Designing a nanobody against a DUF982 protein

The surface this nanobody covers is a mostly helical face, bordered by a short strand, on a DUF982 domain-containing protein from Hyphomicrobiales. Every structure and outcome here comes from computation, and none has been measured.

Target sequence: MQQQDRPEASQIVWLTPVDLHIEGQGHRILRGPCDALCYLVHEWSSIHGLYYERAKQSCIEALHHTRCAEEARRDVLSAVEHSADQTSH

Starting nanobody: QVQLVESGGGLVQAGGSLRLSCAASGSGSLPLSMGWYRQAPGKQRDFLAVITFAGSKHYADSVKGRFTISRDNAKNTAYLQMNSLKVEDTAVYYCAALSLEELDKLYWGQGTQVTVSS

Backbone model:
């Protein structure tokens, strides 16, 4: 497998994907901190509050292997819960 | 250091198709994600689609079924195939990328104009 076809960061996955239902954007499944960071920087439409910044930082740290990936998952869920009427399971 | 160059924009009749390309360079690694956005005059910049390095794709509801994002990792390039174009699709289209070089921001291209005439 070529290194450029699968960066090490994208191989970090959560035990359980985050499944978001976003009004106006439909169903979004995040399989790990890379997916989550992509969602936060590309698709996030709410204001950037403290929970958003914590989730973003936690995902960045997980991608650098300085934070447990499952901790980043919890921080992502917290950001979603505090931002809007989105359902997550 | 990541540089993005869009191409493929232009003038097209309604109902037609265009394929936009976004070539990434300036880093030794492939972007973790590449996305497409557009901005019409007087409007906010709208998210359209994103593709991750692993191949996961997500689309804004407004373009689902008409636009398809893809990437060719060997060429470090993302594509946006736009079908069934409408006058309302007229905008400057921008490519954005998330790179390991700086994970807390997106890198942006300069944009390419798409004009759909009736």
């Amino acid at each position: 497998m070529q290194q450029q076809d699968r960066p090490e960061a994208s191989q970090i996955v959560w035990l359980t994907p985050v499944d978001l239902h976003i009004e106006g954007q439909g169903h979004r499944i995040l399989r790990g901190p890379c997916d989550a960071l992509c969602y936060l920087v590309h698709e996030w439409s709410s204001i950037h509050g403290l929970y958003y910044e914590r989730a973003k930082q936690s995902c960045i740290e997980a991608l650098h292997h300085t934070r447990c990936a499952e901790e980043a998952r919890r921080d992502v869920l917290s950001a979603v819960e505090h931002s809007a009427d989105q359902t997550s399971h | 250091q990541v540089q993005l160059v869009e191409s493929g924009g232009g003038l097209v009749q309604a109902g037609g198709s265009l394929r936009l390309s976004c070539a990434a360079s300036g880093s030794g690694s492939l972007p973790l994600s590449m996305g497409w956005y557009r901005q019409a005059p007087g409007k906010q910049r709208d998210f359209l689609a994103v593709i991750t390095f692993a191949g996961s794709k997500h689309y804004a509801d407004s373009v689902k079924g008409r636009f398809t994002i893809s990437r060719d990792n060997a060429k470090n390039t993302a594509y946006l195939q736009m079908n069934s174009l409408k006058v309302e699709d007229t905008a400057v289209y921008y490519c954005a990328a998330l790179s390991l070089e700086e994970l807390d921001k997106l890198y942006w291209g300069q944009g390419t104009q798409v004009t759909v005439s009736s």

Both chains are numbered sequentially, without an antibody numbering scheme. Each round makes substitutions in the running best binder and is compared with it.

Round 1. Does Y59→W in CDR2, with L103→R in CDR3, weaken the interaction with the target? Result: Yes, it is predicted to weaken greatly, and both are dropped. Binder Y59 only grazes target Q25, whereas binder L103 rests on target L37, I60, L63 and H64. The variant has no reliable pose. A charge on that largely hydrophobic patch is a plausible cause, though the substitutions are not tested separately.

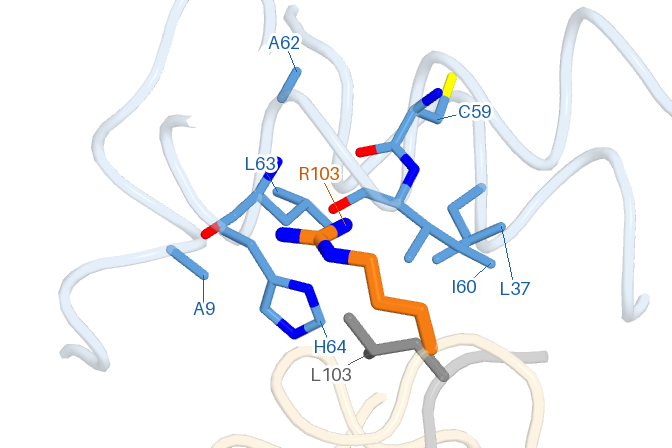
L103→R is overlaid on the starting pose near target L37, I60, L63 and H64, with the old side chain gray, the new one orange and target residues blue. The close-ups each come from a single predicted structure, whose polar contacts are dashed; the description keeps to bonds found in a majority of the models.

Round 2. If we make L100→W in CDR3, do we lose affinity? Result: No, we are predicted to gain it, and this becomes the running best. The leucine hardly reaches target A9, while the tryptophan lies against target R6. Its broad ring probably offers the long arginine side chain more surface to rest on.

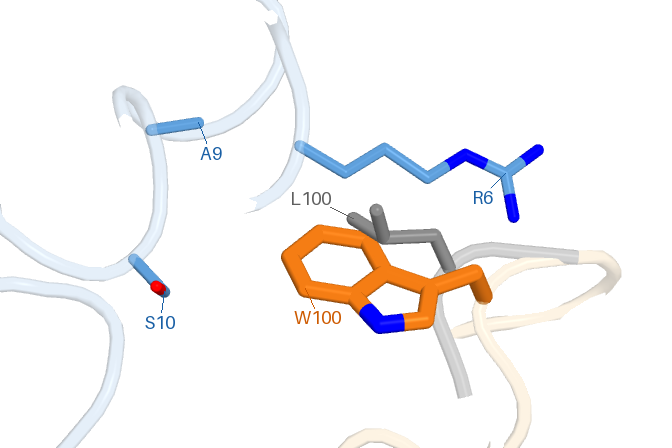
L100→W is shown with target R6, A9 and S10.

Round 3. Would S29→W in CDR1 hurt the binder's grip? Result: No, predicted binding holds steady, and the running best is unchanged. The serine's hydrogen bond to target R6 disappears and the tryptophan finds no lasting partner, suggesting that this bond contributes little.

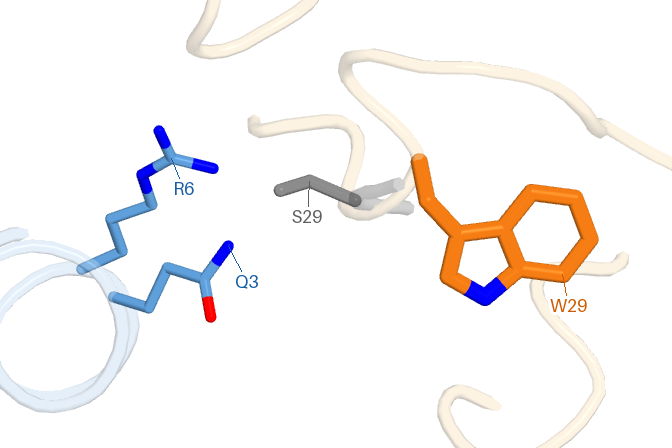
S29→W is shown with target Q3 and R6.

Round 4. Could S33→E in CDR1, with F53→W in CDR2, weaken the interaction? Result: Yes, the model weakens it severely, so neither is kept. Binder S33 hydrogen-bonds to target H42 and lies close against it, and binder F53 touches target P7. With both enlarged, no trustworthy pose emerges. Crowding or a buried charge could be responsible.

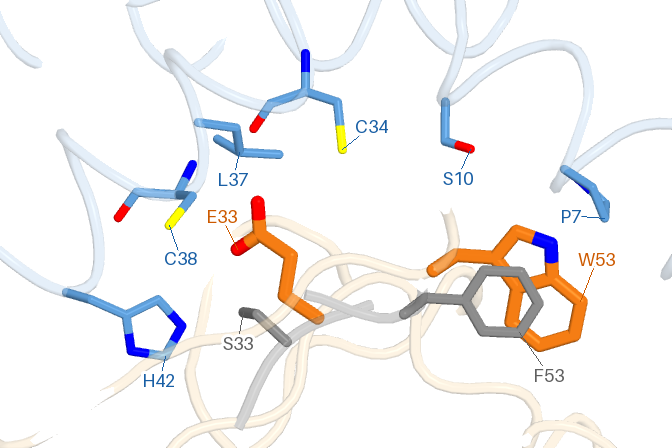
S33→E and F53→W are shown with target P7, S10, C34, L37, C38 and H42.

Round 5. If S29→D in CDR1 and L98→R and W100→V in CDR3 went into the binder, would the complex be more or less stable? Result: Less stable, by prediction, so all are discarded. The aspartate only brushes target R6, where serine makes a hydrogen bond. The arginine shifts from leucine's partner, target L37, to target C38 and V41, and the valine gives up tryptophan's contact with target R6. Losing the ring and adding charge to a hydrophobic surface may both hurt.

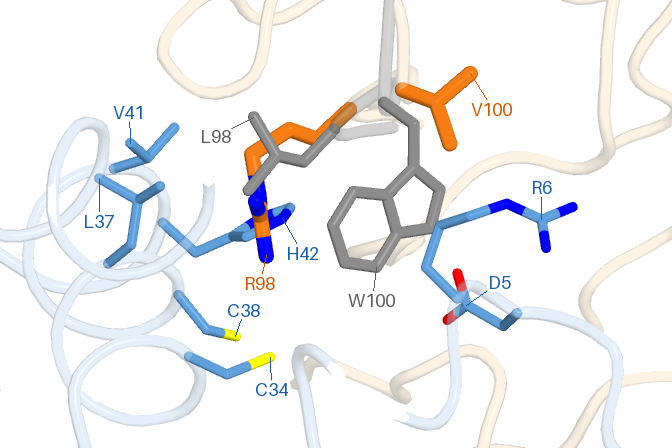
L98→R and W100→V are shown with target R6, L37, C38 and V41.

Round 6. Does M34→R in CDR1, with L106→I in CDR3, weaken the interaction? Result: Yes, the computed interaction weakens, and the running best stands. The isoleucine keeps leucine's contacts with target V41 and H42, while the arginine loses methionine's faint touch on that histidine. Binder S33 and F47 also stop packing against it, hinting that either substitution disturbs the surrounding fit.

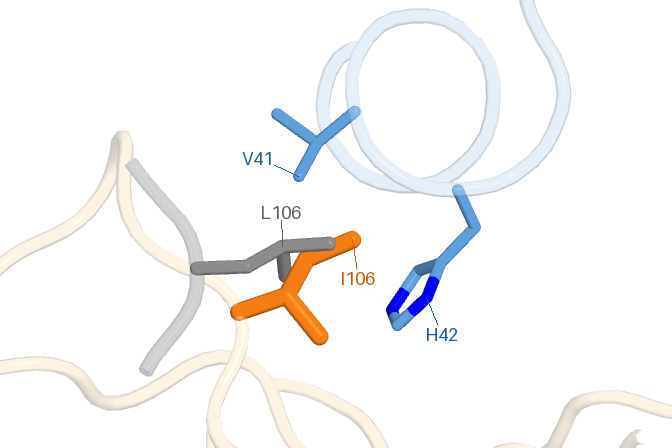
L106→I is shown with target V41 and H42.

Round 7. If we make G35→H in CDR1, do we lose affinity? Result: Yes, predicted affinity falls sharply, and the glycine stays. It sits just within reach of target H42, and with histidine the binder cannot be placed confidently. Glycine's lack of a side chain probably leaves room that the target's ring needs.

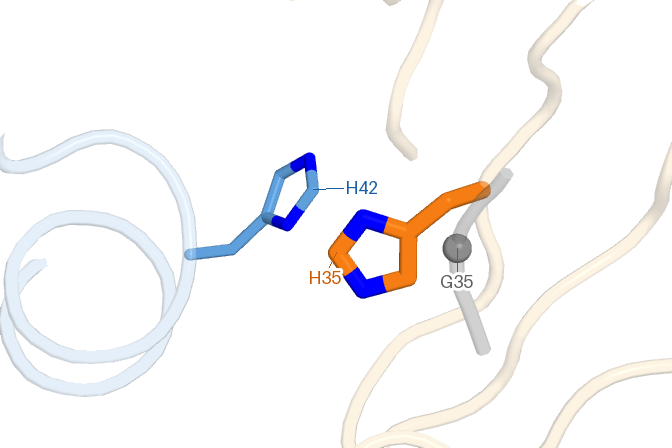
G35→H is shown with target H42.

Round 8. Would G28→D in CDR1, with A54→D in CDR2, hurt the binder's grip? Result: No, it is expected to improve, and both enter the running best. Neither original residue has a steady target contact. Binder D28 now skims target Q3, while binder D54 forms a salt bridge with target R31, which also gains a hydrogen bond from binder S56. The charge pairing is the likelier contributor, but it is not isolated.

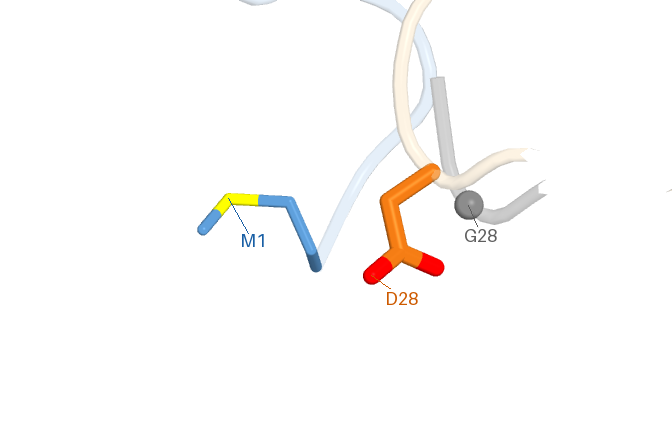
G28→D is shown with target M1.

Round 9. Could D28→T in CDR1 weaken the interaction? Result: Unlikely; the prediction stays similar, and the running best keeps D28. Threonine loses the slight contact with target Q3 at no evident cost, which points further toward binder D54 as the source of the previous gain.

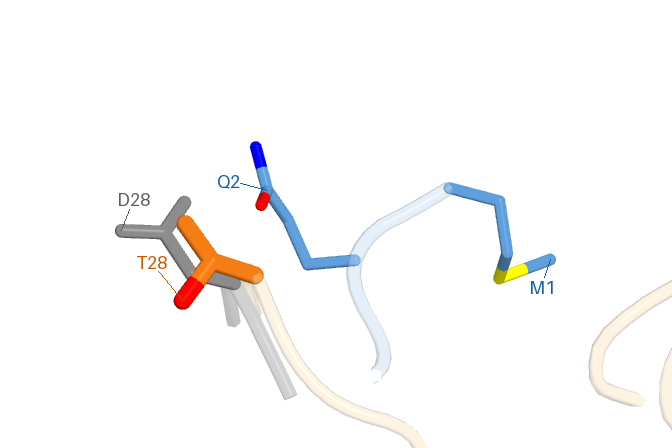
D28→T is shown with target M1 and Q2.

Round 10. If L32→M in CDR1, Y59→F in CDR2 and L103→Y in CDR3 went in, would the complex be more or less stable? Result: Much less stable in the model, so none is retained. The methionine adds target C38 to leucine's contact with C34, the phenylalanine still grazes target Q25, and the tyrosine adds target L63 to the patch beneath binder position 103. However, the pose shifts, breaking the bond from binder S56 to target R31 and the contact of binder W100 with target A9. The bulkier tyrosine may push the binder aside, though the cause is uncertain.

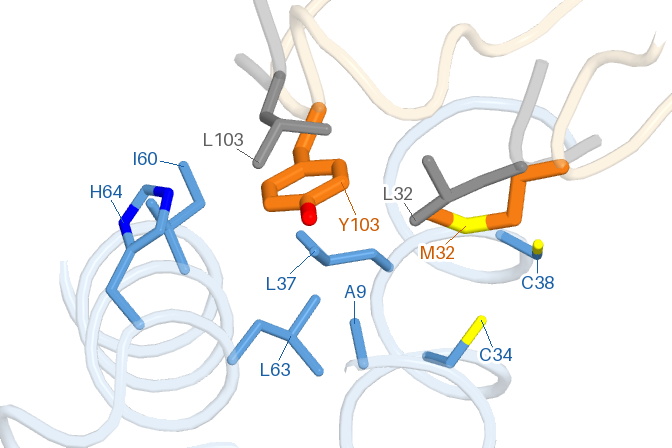
L103→Y and L32→M are shown with target C34, L37, C38, I60, L63 and H64.

Round 11. Does combining L32→I and M34→I in CDR1 with S56→R in CDR2 weaken the interaction? Result: No, the predicted interaction tightens, and all three join the running best. Binder I32 touches target C34 and C38 only lightly, where leucine packs against C34, and binder I34, like methionine, barely meets target H42. The arginine trades serine's hydrogen bond to target R31 for packing against it and a salt bridge to target D35, but approaches the like charges of target R28 and R31. These mixed contacts do not reveal which substitution helps.

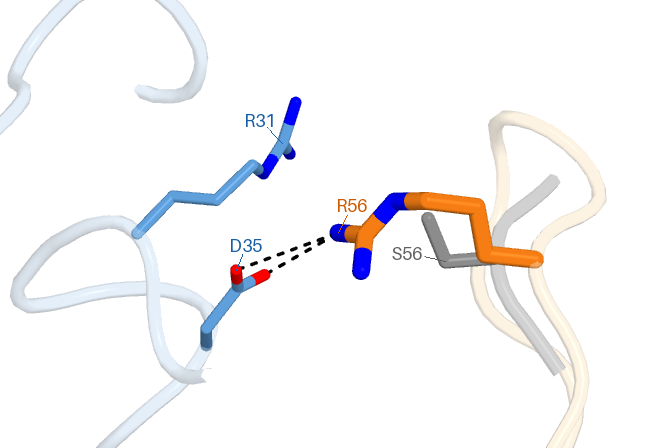
S56→R is shown with target R31 and D35.

Round 12. If we make A96→D in CDR3, do we lose affinity? Result: Yes, computed affinity falls, and the alanine stays. The aspartate turns a marginal contact with target H42 into a hydrogen bond, but binder F47 and L106 lose their packing on that histidine. The bond probably cannot repay the cost of burying a charge and unsettling its neighbours.

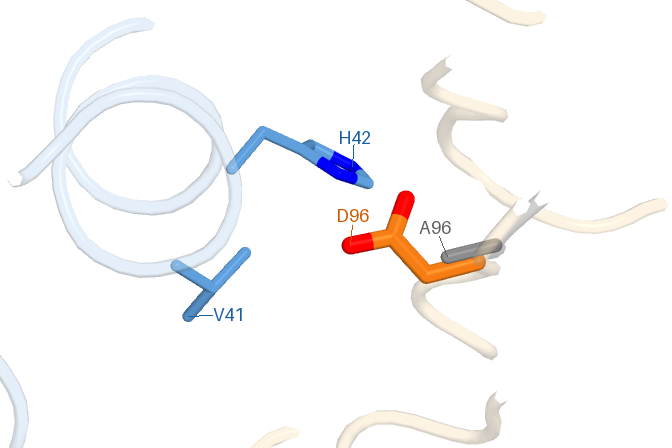
A96→D is shown with target V41 and H42.

Round 13. Would R56→Y in CDR2 hurt the binder's grip? Result: Yes, binding is predicted to weaken, so it is set aside. The tyrosine leaves target R31 and D35 to pack against and hydrogen-bond with target R28. In the binder framework, F47 loses target Q25 and D61 loses its backbone bond to target G24. The rigid ring may dislodge this edge of the interface.

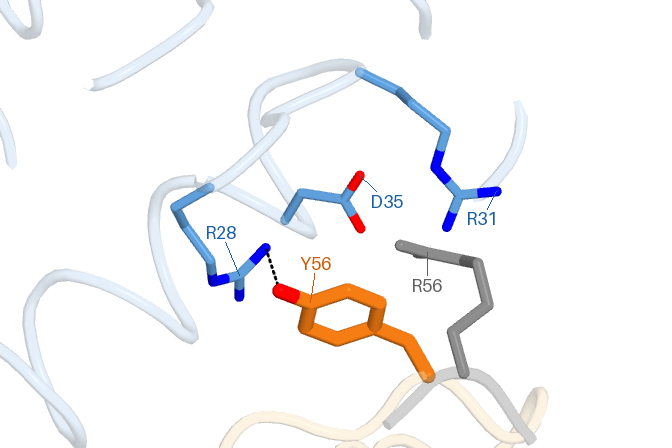
R56→Y is shown with target R28, R31 and D35.

Round 14. Could G35→S in CDR1 weaken the interaction? Result: Yes, the model suggests it does, and the glycine remains. Serine presses against target H42 and hydrogen-bonds to it, but framework Y37 of the binder loses its bond to that side chain. Even a small addition here seems to intrude.

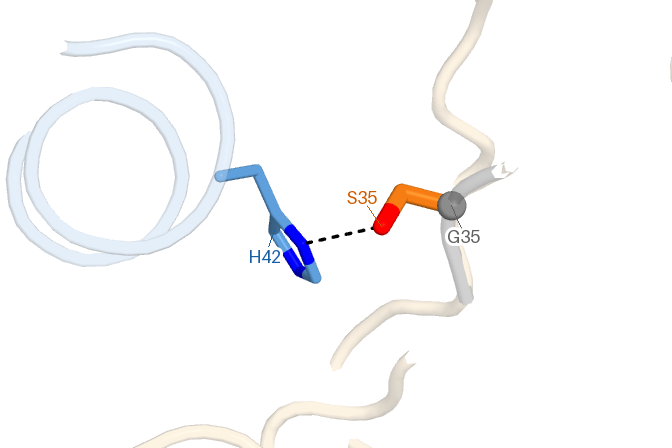
G35→S is shown with target H42.

Round 15. If R56→T and H58→N in CDR2 and W100→R in CDR3 went in, would the complex be more or less stable? Result: Less stable, as modelled, and the running best stands. The threonine hydrogen-bonds to target R31 but loses the bridge to target D35, and the asparagine keeps histidine's contact with target R28. Where tryptophan covers target R6, A9 and L63, arginine scarcely reaches the like-charged R6, and the pose moves. The lost ring is a likely, though unproven, cause.

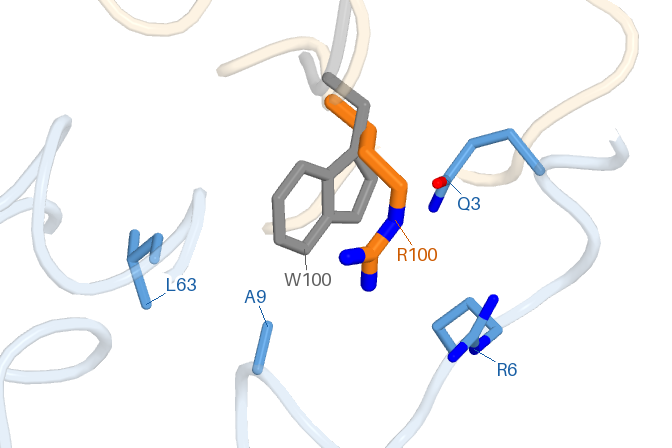
W100→R is shown with target Q3, R6, A9 and L63.

Round 16. Does R56→T alone, in CDR2, weaken the interaction? Result: No, the predicted interaction is essentially unaffected, and the running best keeps R56. Threonine only grazes target R31 and forgoes the salt bridge to target D35. That bridge therefore seems dispensable, perhaps because nearby positive charges offset it, and the previous round's loss more likely involves the other substitutions.

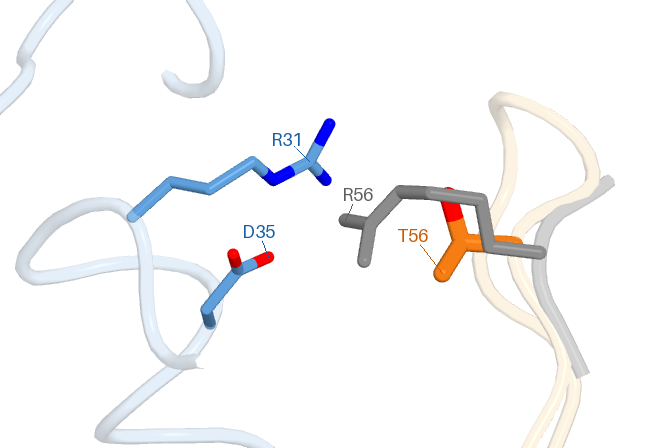
R56→T is shown with target R31 and D35.

The best design overall comes from round 11 and carries G28→D, L32→I, M34→I, A54→D, S56→R and L100→W. It has a confidently modelled interface and is predicted to bind far better than the starting nanobody.

Final nanobody: QVQLVESGGGLVQAGGSLRLSCAASGSDSLPISIGWYRQAPGKQRDFLAVITFDGRKHYADSVKGRFTISRDNAKNTAYLQMNSLKVEDTAVYYCAALSWEELDKLYWGQGTQVTVSS

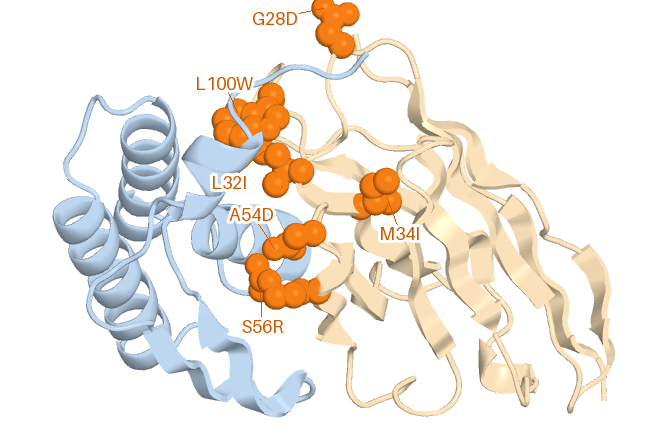
The final complex shows the target in pale blue and the binder in pale orange, with side chains that differ from the start as orange spheres.

The predictions favor a snug, uncrowded site for target H42, with hydrogen bonds from binder S33 and Y37 and packing from binder F47, V50 and L106. Binder position 35 does best as glycine, and position 96 prefers alanine to aspartate.

In CDR3, they favor leucines at 98 and 103 against the target's hydrophobic surface around L37, V41 and I60, and a large aromatic at 100 over target R6, A9 and L63. In CDR2, an acid at 54 appears to suit target R31, while position 56 accepts arginine or threonine more readily than tyrosine. Binder positions 28 and 29 look tolerant.

The predictions argue against added bulk or charge beside target H42, and against charges on the hydrophobic surface. They also discourage new hydrogen bonds that come at the expense of neighbouring contacts.